The binder covers a mostly helical patch of the target, where oily side chains lie among several arginines. The target is a STAS/SEC14 domain-containing protein from Polyangium, possibly a single domain of it, and the binder is a 65-residue minibinder. Every structure and every effect on binding described here comes from computation, not measurement.

Target sequence: MSTSTPRISGGDFTDWKMLGTHGYRIESTDIFHVRFAGSVDGSTIETFYDLQAAYAATIGRPISLLVDITKFGEFSTEGRKLSTALDPTGTIAATGIYGGTFRQQMVMNMLTRAGSLLRPWLPPLQFFAHEAEARAFLDACRAERNAREA

Starting binder: HTAFERRVIRVTDELFRLLREFKASGGSPALQAEIERVMREHEDVLDDYEFLRFAVDLIIAEVLA

Folding the sequences together gives this model.
Amino acid sequence: MSTSTPRISGGDFTDWKMLGTHGYRIESTDIFHVRFAGSVDGSTIETFYDLQAAYAATIGRPISLLVDITKFGEFSTEGRKLSTALDPTGTIAATGIYGGTFRQQMVMNMLTRAGSLLRPWLPPLQFFAHEAEARAFLDACRAERNAREA
Amino acid sequence: HTAFERRVIRVTDELFRLLREFKASGGSPALQAEIERVMREHEDVLDDYEFLRFAVDLIIAEVLA
């Protein structure tokens, strides 16, 4: 009996794939890049997590998650519940989020710092004004992980 | 950033530094008093960013539980 392996497209640069109004793509090294556009419901969060887990399995290690919230609307109630129930351990090594207003970034910064203080085992997650800063953060996290494993 | 926005950053940084020390100390009363003093000194920041007040109160309760 043969088993089907999910097709995971991994490459340096690919065209954006769509999940509803949202875009995603796999980028070189270990980046899963998501651009939210509009509202995010529970099925969207679950599907992205499944795609991210499949990518992590393909490369044999946790991935870097890069999230653009510039055109983000809001989470549905189910989306909020699912996002708190999903465990990133083993799938996501670090998350860089960029875009949004100063206020959105500060509120999310407060949230992530509180979470990290209470649960220090969670992967690093940080917010930035610009994509370049978020990418630099993911690069620094990757360098730190590689140094520990060397 | 405006002057207020810079103060939001500084107050957030100071409160989380104190919270980290508070947790490491197992709930030092002196550190709790210092956290509360900073919150009173910057009540306008905490009123505008209510999530910060919520996060501080949650962490204090968790450490003392």
């Amino acid at each position: 009996m043969s088993t089907s392996t999910p097709r995971i497209s991994g490459g340096d640069f690919t065209d954006w794939k769509m999940l509803g109004t949202h875009g995603y793509r796999i980028e070189s090294t270990d980046i899963f890049h998501v651009r939210f556009a509009g509202s995010v419901d529970g099925s969207t969060i679950e599907t992205f997590y499944d795609l991210q887990a499949a990518y992590a399995a393909t490369i044999g290690r946790p991935i870097s998650l890069l999230v653009d919230i510039t055109k983000f609307g809001e989470f549905s109630t189910e989306g909020r519940k699912l996002s708190t129930a999903l465990d990133p351990t083993g799938t996501i090594a670090a998350t860089g989020i960029y875009g949004g207003t100063f206020r959105q970034q500060m509120v999310m910064n407060m949230l992530t710092r509180a979470g990290s203080l209470l649960r220090p085992w969670l992967p690093p997650l940080q917010f930035f004004a610009h994509e370049a800063e978020a990418r630099a953060f993911l690069d620094a996290c990757r360098a730190e992980r590689n140094a520990r494993e060397a | 950033h405006t002057a207020f926005e810079r103060r939001v950053i500084r107050v957030t940084d100071e409160l989380f530094r104190l919270l980290r020390e508070f947790k490491a100390s197992g709930g030092s009363p002196a550190l709790q008093a210092e956290i509360e003093r900073v919150m009173r000194e910057h009540e306008d920041v905490l009123d505008d960013y209510e999530f910060l007040r919520f996060a501080v109160d949650l962490i204090i309760a968790e450490v003392l539980a």

Each mutant is made from the best design so far, called the parent, and is compared with it. All edits are in the binder.

Q: The binder's H1 touches target F102, T12 touches target M106, D13 forms a salt bridge with target R113, and K23 rests on target L117 and hydrogen-bonds to its backbone. After H1W, T12I, D13W and K23I, is binding predicted to be more or less avid?

A: Far less avid, it seems, so the parent stays. No reliable pose emerges. Giving up both a salt bridge and a hydrogen bond may hurt, but the edits cannot be judged separately.

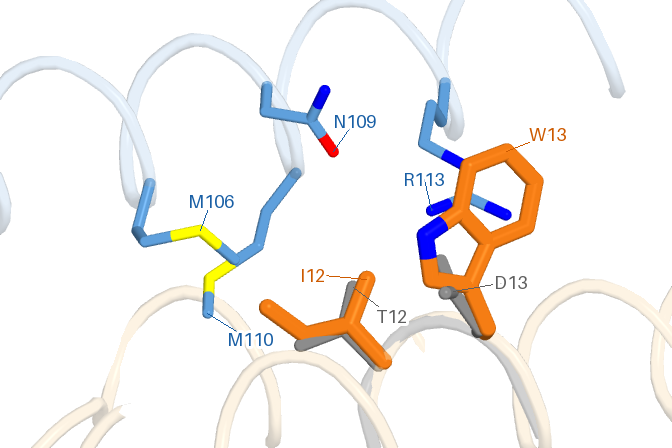
T12I and D13W beside target M106, N109, M110 and R113, with old side chains gray, new ones orange and target residues blue. These views use one predicted model apiece and draw its polar contacts as dashes; some don't hold up in repeat predictions, and the text doesn't count them.

Q: E62, in the binder's fourth helix, lies against target L118. Is the predicted verdict on E62K tighter, looser or the same?

A: About the same, and the edit is not kept. K62 still meets L118, though binder K23 stops packing against target L117. The contact probably uses the carbon stem that glutamate and lysine share.

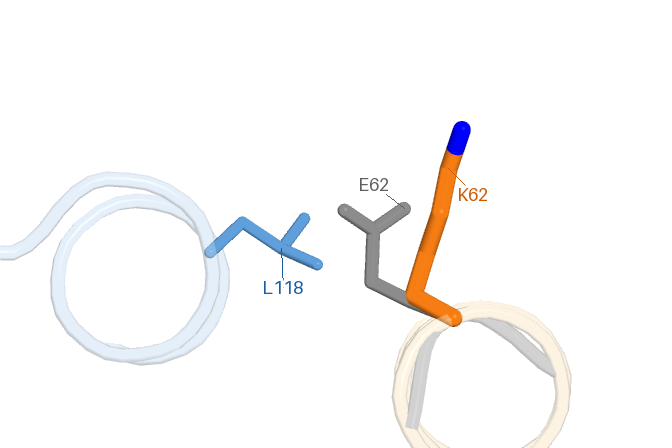
E62K beside target L118.

Q: Binder I9 touches target F102, F16 covers target M110, R113 and A114, F51 meets target M110 and L111, and I59 meets target A114, L117 and L118. What is the modelled binding outcome of I9V, F16Q, F51G and I59F?

A: A large reduction, with no trustworthy pose, so the parent stands. Removing two aromatic rings while enlarging position 59 plausibly spoils the oily fit.

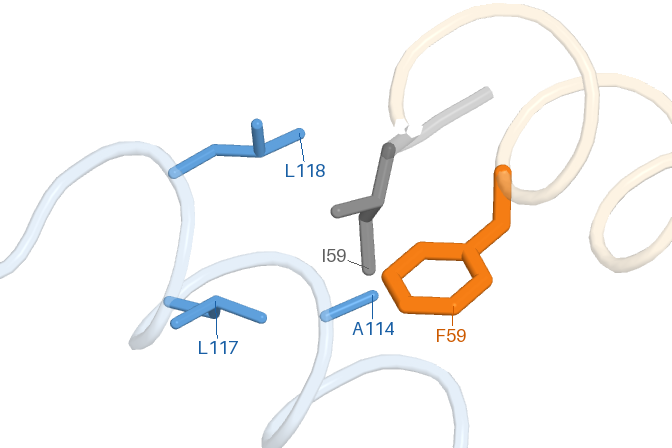
I59F beside target A114, L117 and L118.

Q: In the binder's first helix, V8 touches target M106, I9 touches target F102, F16 covers target M110, R113 and A114, and L19 grazes target L117. How would predicted affinity compare with V8T, I9F, F16K and L19F?

A: It would be much lower, and the mutant is dropped. The model cannot place it with confidence. A lysine at 16 would bring positive charge near R113, one possible cause among several.

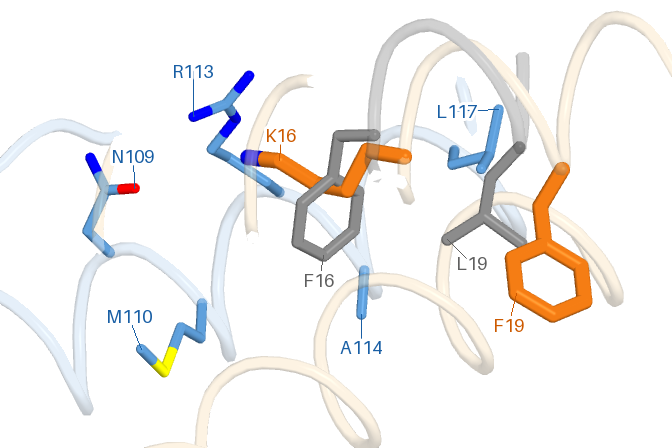
F16K and L19F beside target N109, M110, R113, A114 and L117.

Q: Binder L19 only brushes target L117. Does L19S alone compromise predicted binding?

A: Yes, severely, and leucine stays. No dependable pose remains. So faint a contact hardly explains this; perhaps L19 supports the binder's own helical packing, which a small polar serine would do poorly.

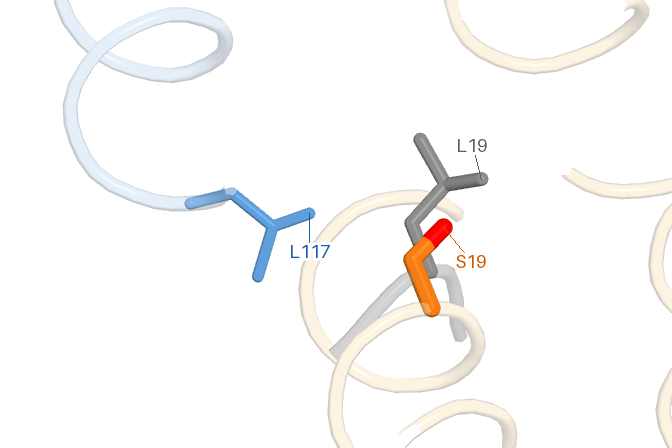
L19S beside target L117.

Q: F51, in the binder's fourth helix, sits against target M110 and L111. After F51R, does the model bind more or less avidly?

A: Apparently neither, so the parent is retained. R51 packs against target V107 and L111 while approaching the like charge of target R80. Its long stem may replace enough of the ring's contact to break even.

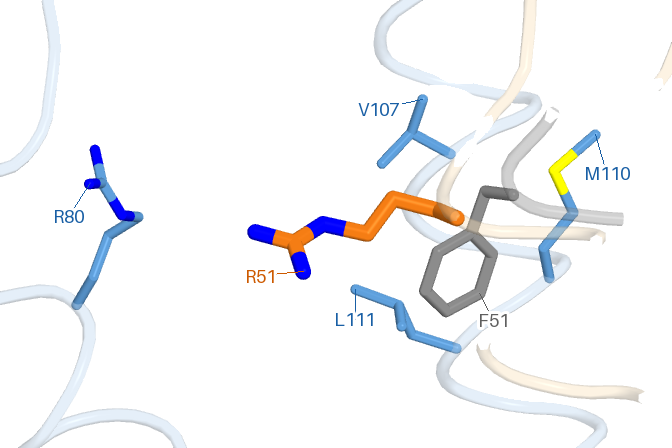
F51R beside target R80, V107, M110 and L111.

Q: Binder T12 touches target M106, and L19 grazes target L117. Binder D48 holds target R103 by a salt bridge and a backbone hydrogen bond, while Y49 lies on target R103, V107 and M110. Is binding predicted to be tighter, looser or the same with T12D, L19D, D48F and Y49W?

A: Much looser, with no credible pose, and nothing is kept. Phenylalanine cannot form the salt bridge, and aspartate at 19 may repeat the trouble seen with serine.

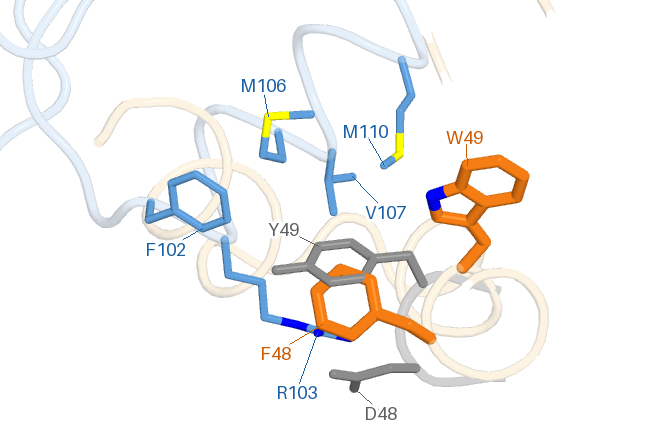
Y49W and D48F beside target F102, R103, M106, V107 and M110.

Q: L52, in the binder's fourth helix, touches target M110. What is the computed binding outcome of L52M?

A: No meaningful shift, so leucine remains. M52 meets the same target residue, probably because the two side chains are similar in size and oiliness.

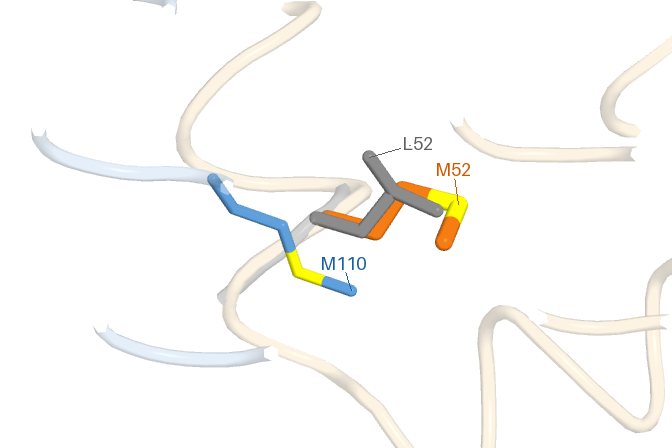
L52M beside target M110.

Q: Binder V8 and T12 touch target M106, F51 meets target M110 and L111, and L64 has no lasting target contact. With V8I, T12L, F51D and L64V, how would predicted affinity compare with the parent's?

A: It would be comparable, and the parent stays. I8 reaches target F102 as well as M106, and L12 shifts to target N109 and M110. D51 trades packing for a salt bridge with target R80, while V64 stays clear. Gains and losses may cancel, but position 51 appears able to carry either charge.

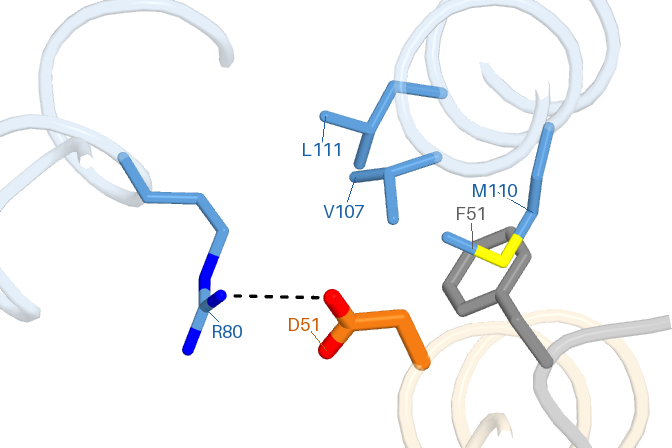
F51D beside target R80, V107, M110 and L111.

Q: Binder F16 spans target M110, R113 and A114. Does F16S compromise modelled binding?

A: Yes, heavily, so the ring stays. S16 hydrogen-bonds to R113 but loses the packing. Binder I9 gains target M106 and A55 gains M110, while Y49 and F51 lose M110 and L58 loses target L118. One hydrogen bond seems a poor exchange for a broad nonpolar contact.

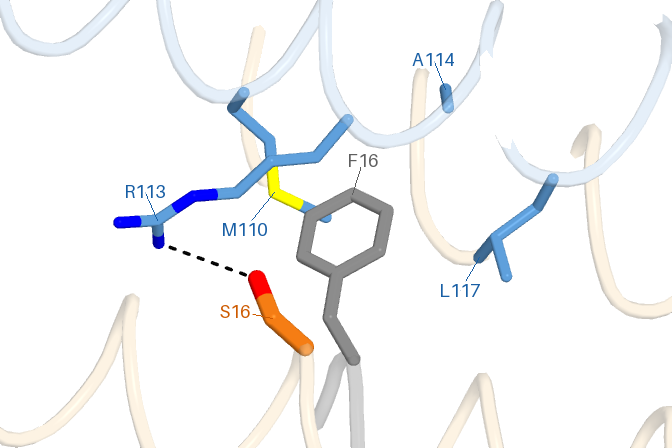
F16S beside target M110, R113, A114 and L117.

Q: Binder E62 rests against target L118. After E62F, is predicted binding more or less avid?

A: Far less avid, it seems, and the edit is discarded. There is no reliable pose to inspect. Since lysine was tolerated, this spot may suit a flexible, polar-tipped chain better than a rigid ring.

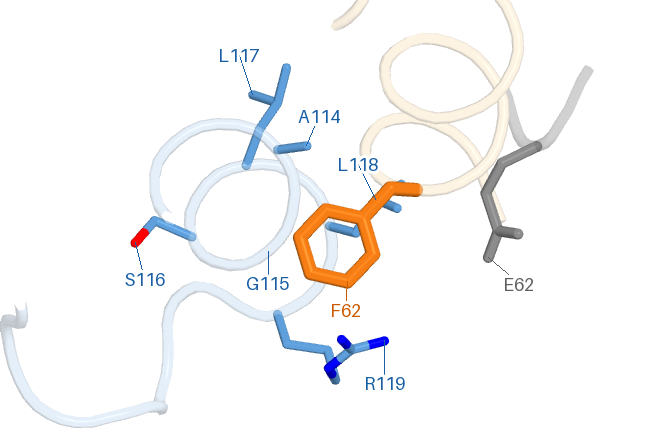
E62F beside target residues A114 through R119.

Q: Binder E5 touches target F102, F16 covers target M110, R113 and A114, I59 meets target A114, L117 and L118, and E62 meets L118. Is the computed verdict on E5R, F16M, I59Y and E62R tighter, looser or the same?

A: Much looser, and the parent holds. The pose becomes uncertain. Losing the ring at 16 or crowding position 59 could be responsible, though neither is isolated here.

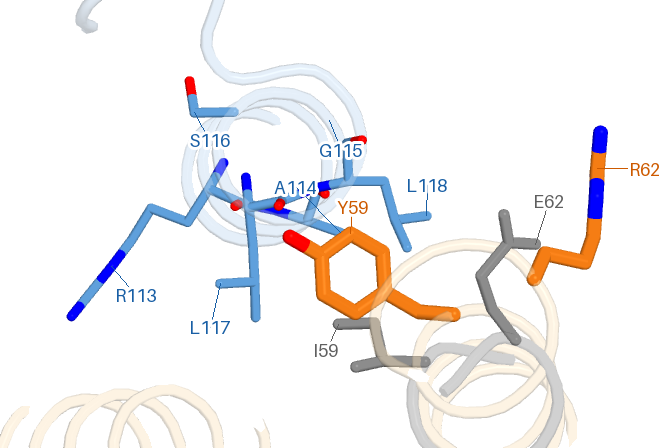
I59Y and E62R beside target residues R113 through L118.

Q: Binder E43 and L46, in the third helix, and E50, in the fourth, make no lasting target contact. I59 meets target A114, L117 and L118. What is the predicted binding outcome of E43P, L46M, E50S and I59V?

A: An improvement, and this mutant becomes the parent. V59 keeps all three contacts, and the other new residues stay off the target. Binder F51 gains target F75, while F16 loses target M110, K23 its packing on L117, and L58 its contact with L118. The binder may be seated a little differently, but no single edit can take the credit.

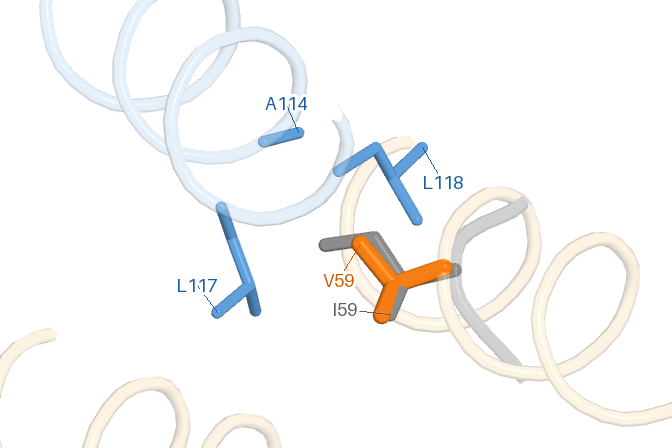
I59V beside target A114, L117 and L118.

Q: Binder E5 touches target F102, D13 pairs with target R113, L19 grazes target L117, and L58 now rests on target T84. How would predicted affinity compare after E5F, D13E, L19F and L58E?

A: It would be far lower, so none of these edits is kept. No convincing pose is found. Altering the two leucines might disturb the binder's own packing, though the cause is unresolved.

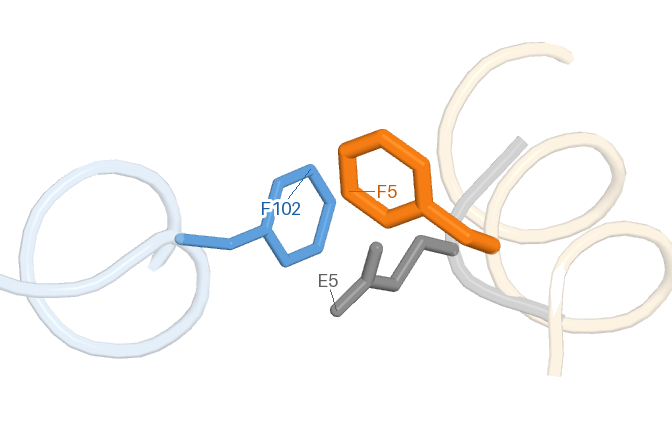
E5F beside target F102.

Q: Q32, in the binder's second helix, has no steady contact with the target. Does Q32K compromise predicted binding?

A: It doesn't; it strengthens it, and the mutant becomes the parent. K32 also stays off the target, but binder S50 gains a hydrogen bond to target R80. Any effect is presumably indirect, and the contacts do not show how it arises.

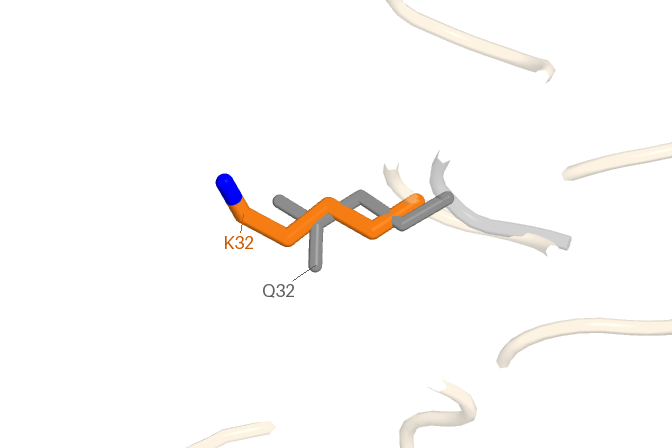
Q32K, with no target residue near enough to be drawn.

Q: Binder H1 and E5 touch target F102, F16 covers target R113 and A114, and Y49 lies on target R103 and M110. After H1W, E5I, F16D and Y49W, is modelled binding more or less avid?

A: Much less avid, it seems, leaving the parent in place. The model settles on no clear pose. Aspartate could in principle pair with R113, but like serine it lacks the ring's nonpolar surface. The other edits may also contribute.

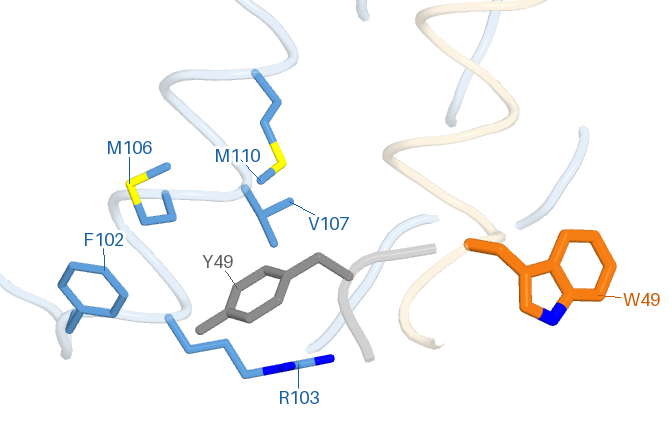
Y49W beside target F102, R103, M106, V107 and M110.

Q: Binder E5 touches target F102, V8 touches target M106, F16 covers target R113 and A114, and V59 meets target A114, L117 and L118. Is binding predicted to be tighter, looser or the same with E5W, V8Y, F16Y and V59M?

A: Much looser, with no reliable pose, and the mutant is set aside. Every edit adds bulk, so together they may overfill the interface.

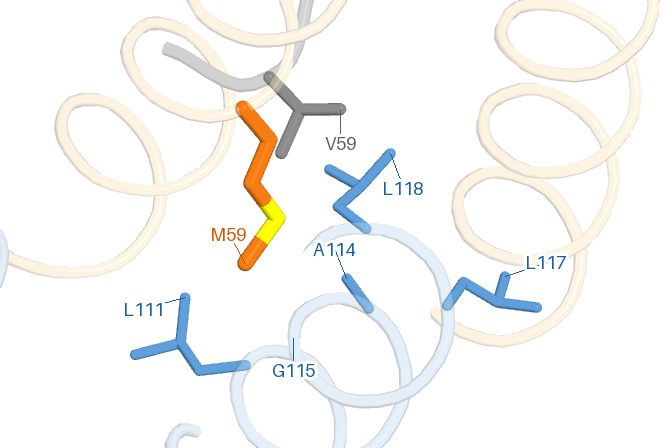
V59M beside target L111, A114, G115, L117 and L118.

Q: A55, in the binder's fourth helix, lightly touches target M110 and A114. What is the predicted binding outcome of A55S?

A: A large reduction, so alanine stays. S55 hydrogen-bonds to the backbone of M110, and binder F54 gains target L111, but S50 loses its bond to target R80 and F51 loses M110. A hydroxyl in this oily spot may cost more than its hydrogen bond repays.

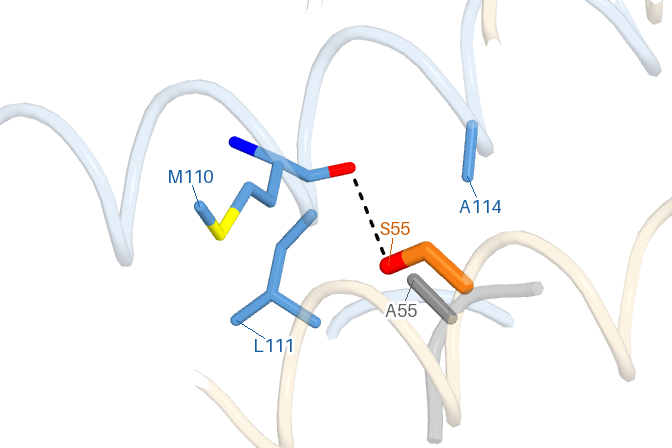
A55S beside target M110, L111 and A114.

The best design carries Q32K, E43P, L46M, E50S and I59V. It has a confidently modelled interface and is predicted to bind far better than the start.

Final binder: HTAFERRVIRVTDELFRLLREFKASGGSPALKAEIERVMREHPDVMDDYSFLRFAVDLVIAEVLA

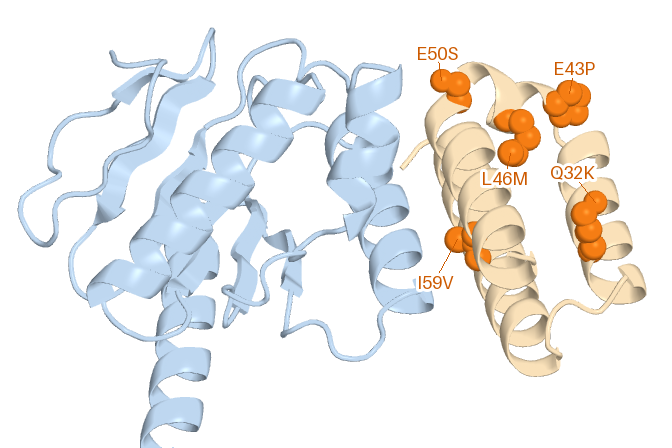
The whole final complex, with the target pale blue, the binder pale orange and the side chains that differ from the start as orange spheres.

For this target, the predictions favor a nonpolar center. That means binder F16 over target R113 and A114, alanine at 55, leucine or methionine at 52 against target M110, and valine or isoleucine at 59 against target A114, L117 and L118. Binder H1, E5, V8, I9 and T12 cover target F102 and M106, and Y49 covers target R103 and M110. Position 51 packs widely as phenylalanine but tolerates charge.

Around that center, the favored design pairs binder D13 with target R113, D48 with target R103, S50 with target R80, and K23 with the backbone of target L117, although none of these bonds is tested alone. It also keeps leucine at 19, lysine at 32 and a flexible charged residue at 62.

The predictions argue against serine at 16, 19 or 55, a phenylalanine at 62, and several bulky substitutions at once. Above all, they discourage trading a nonpolar side chain at the center for a lone hydrogen bond.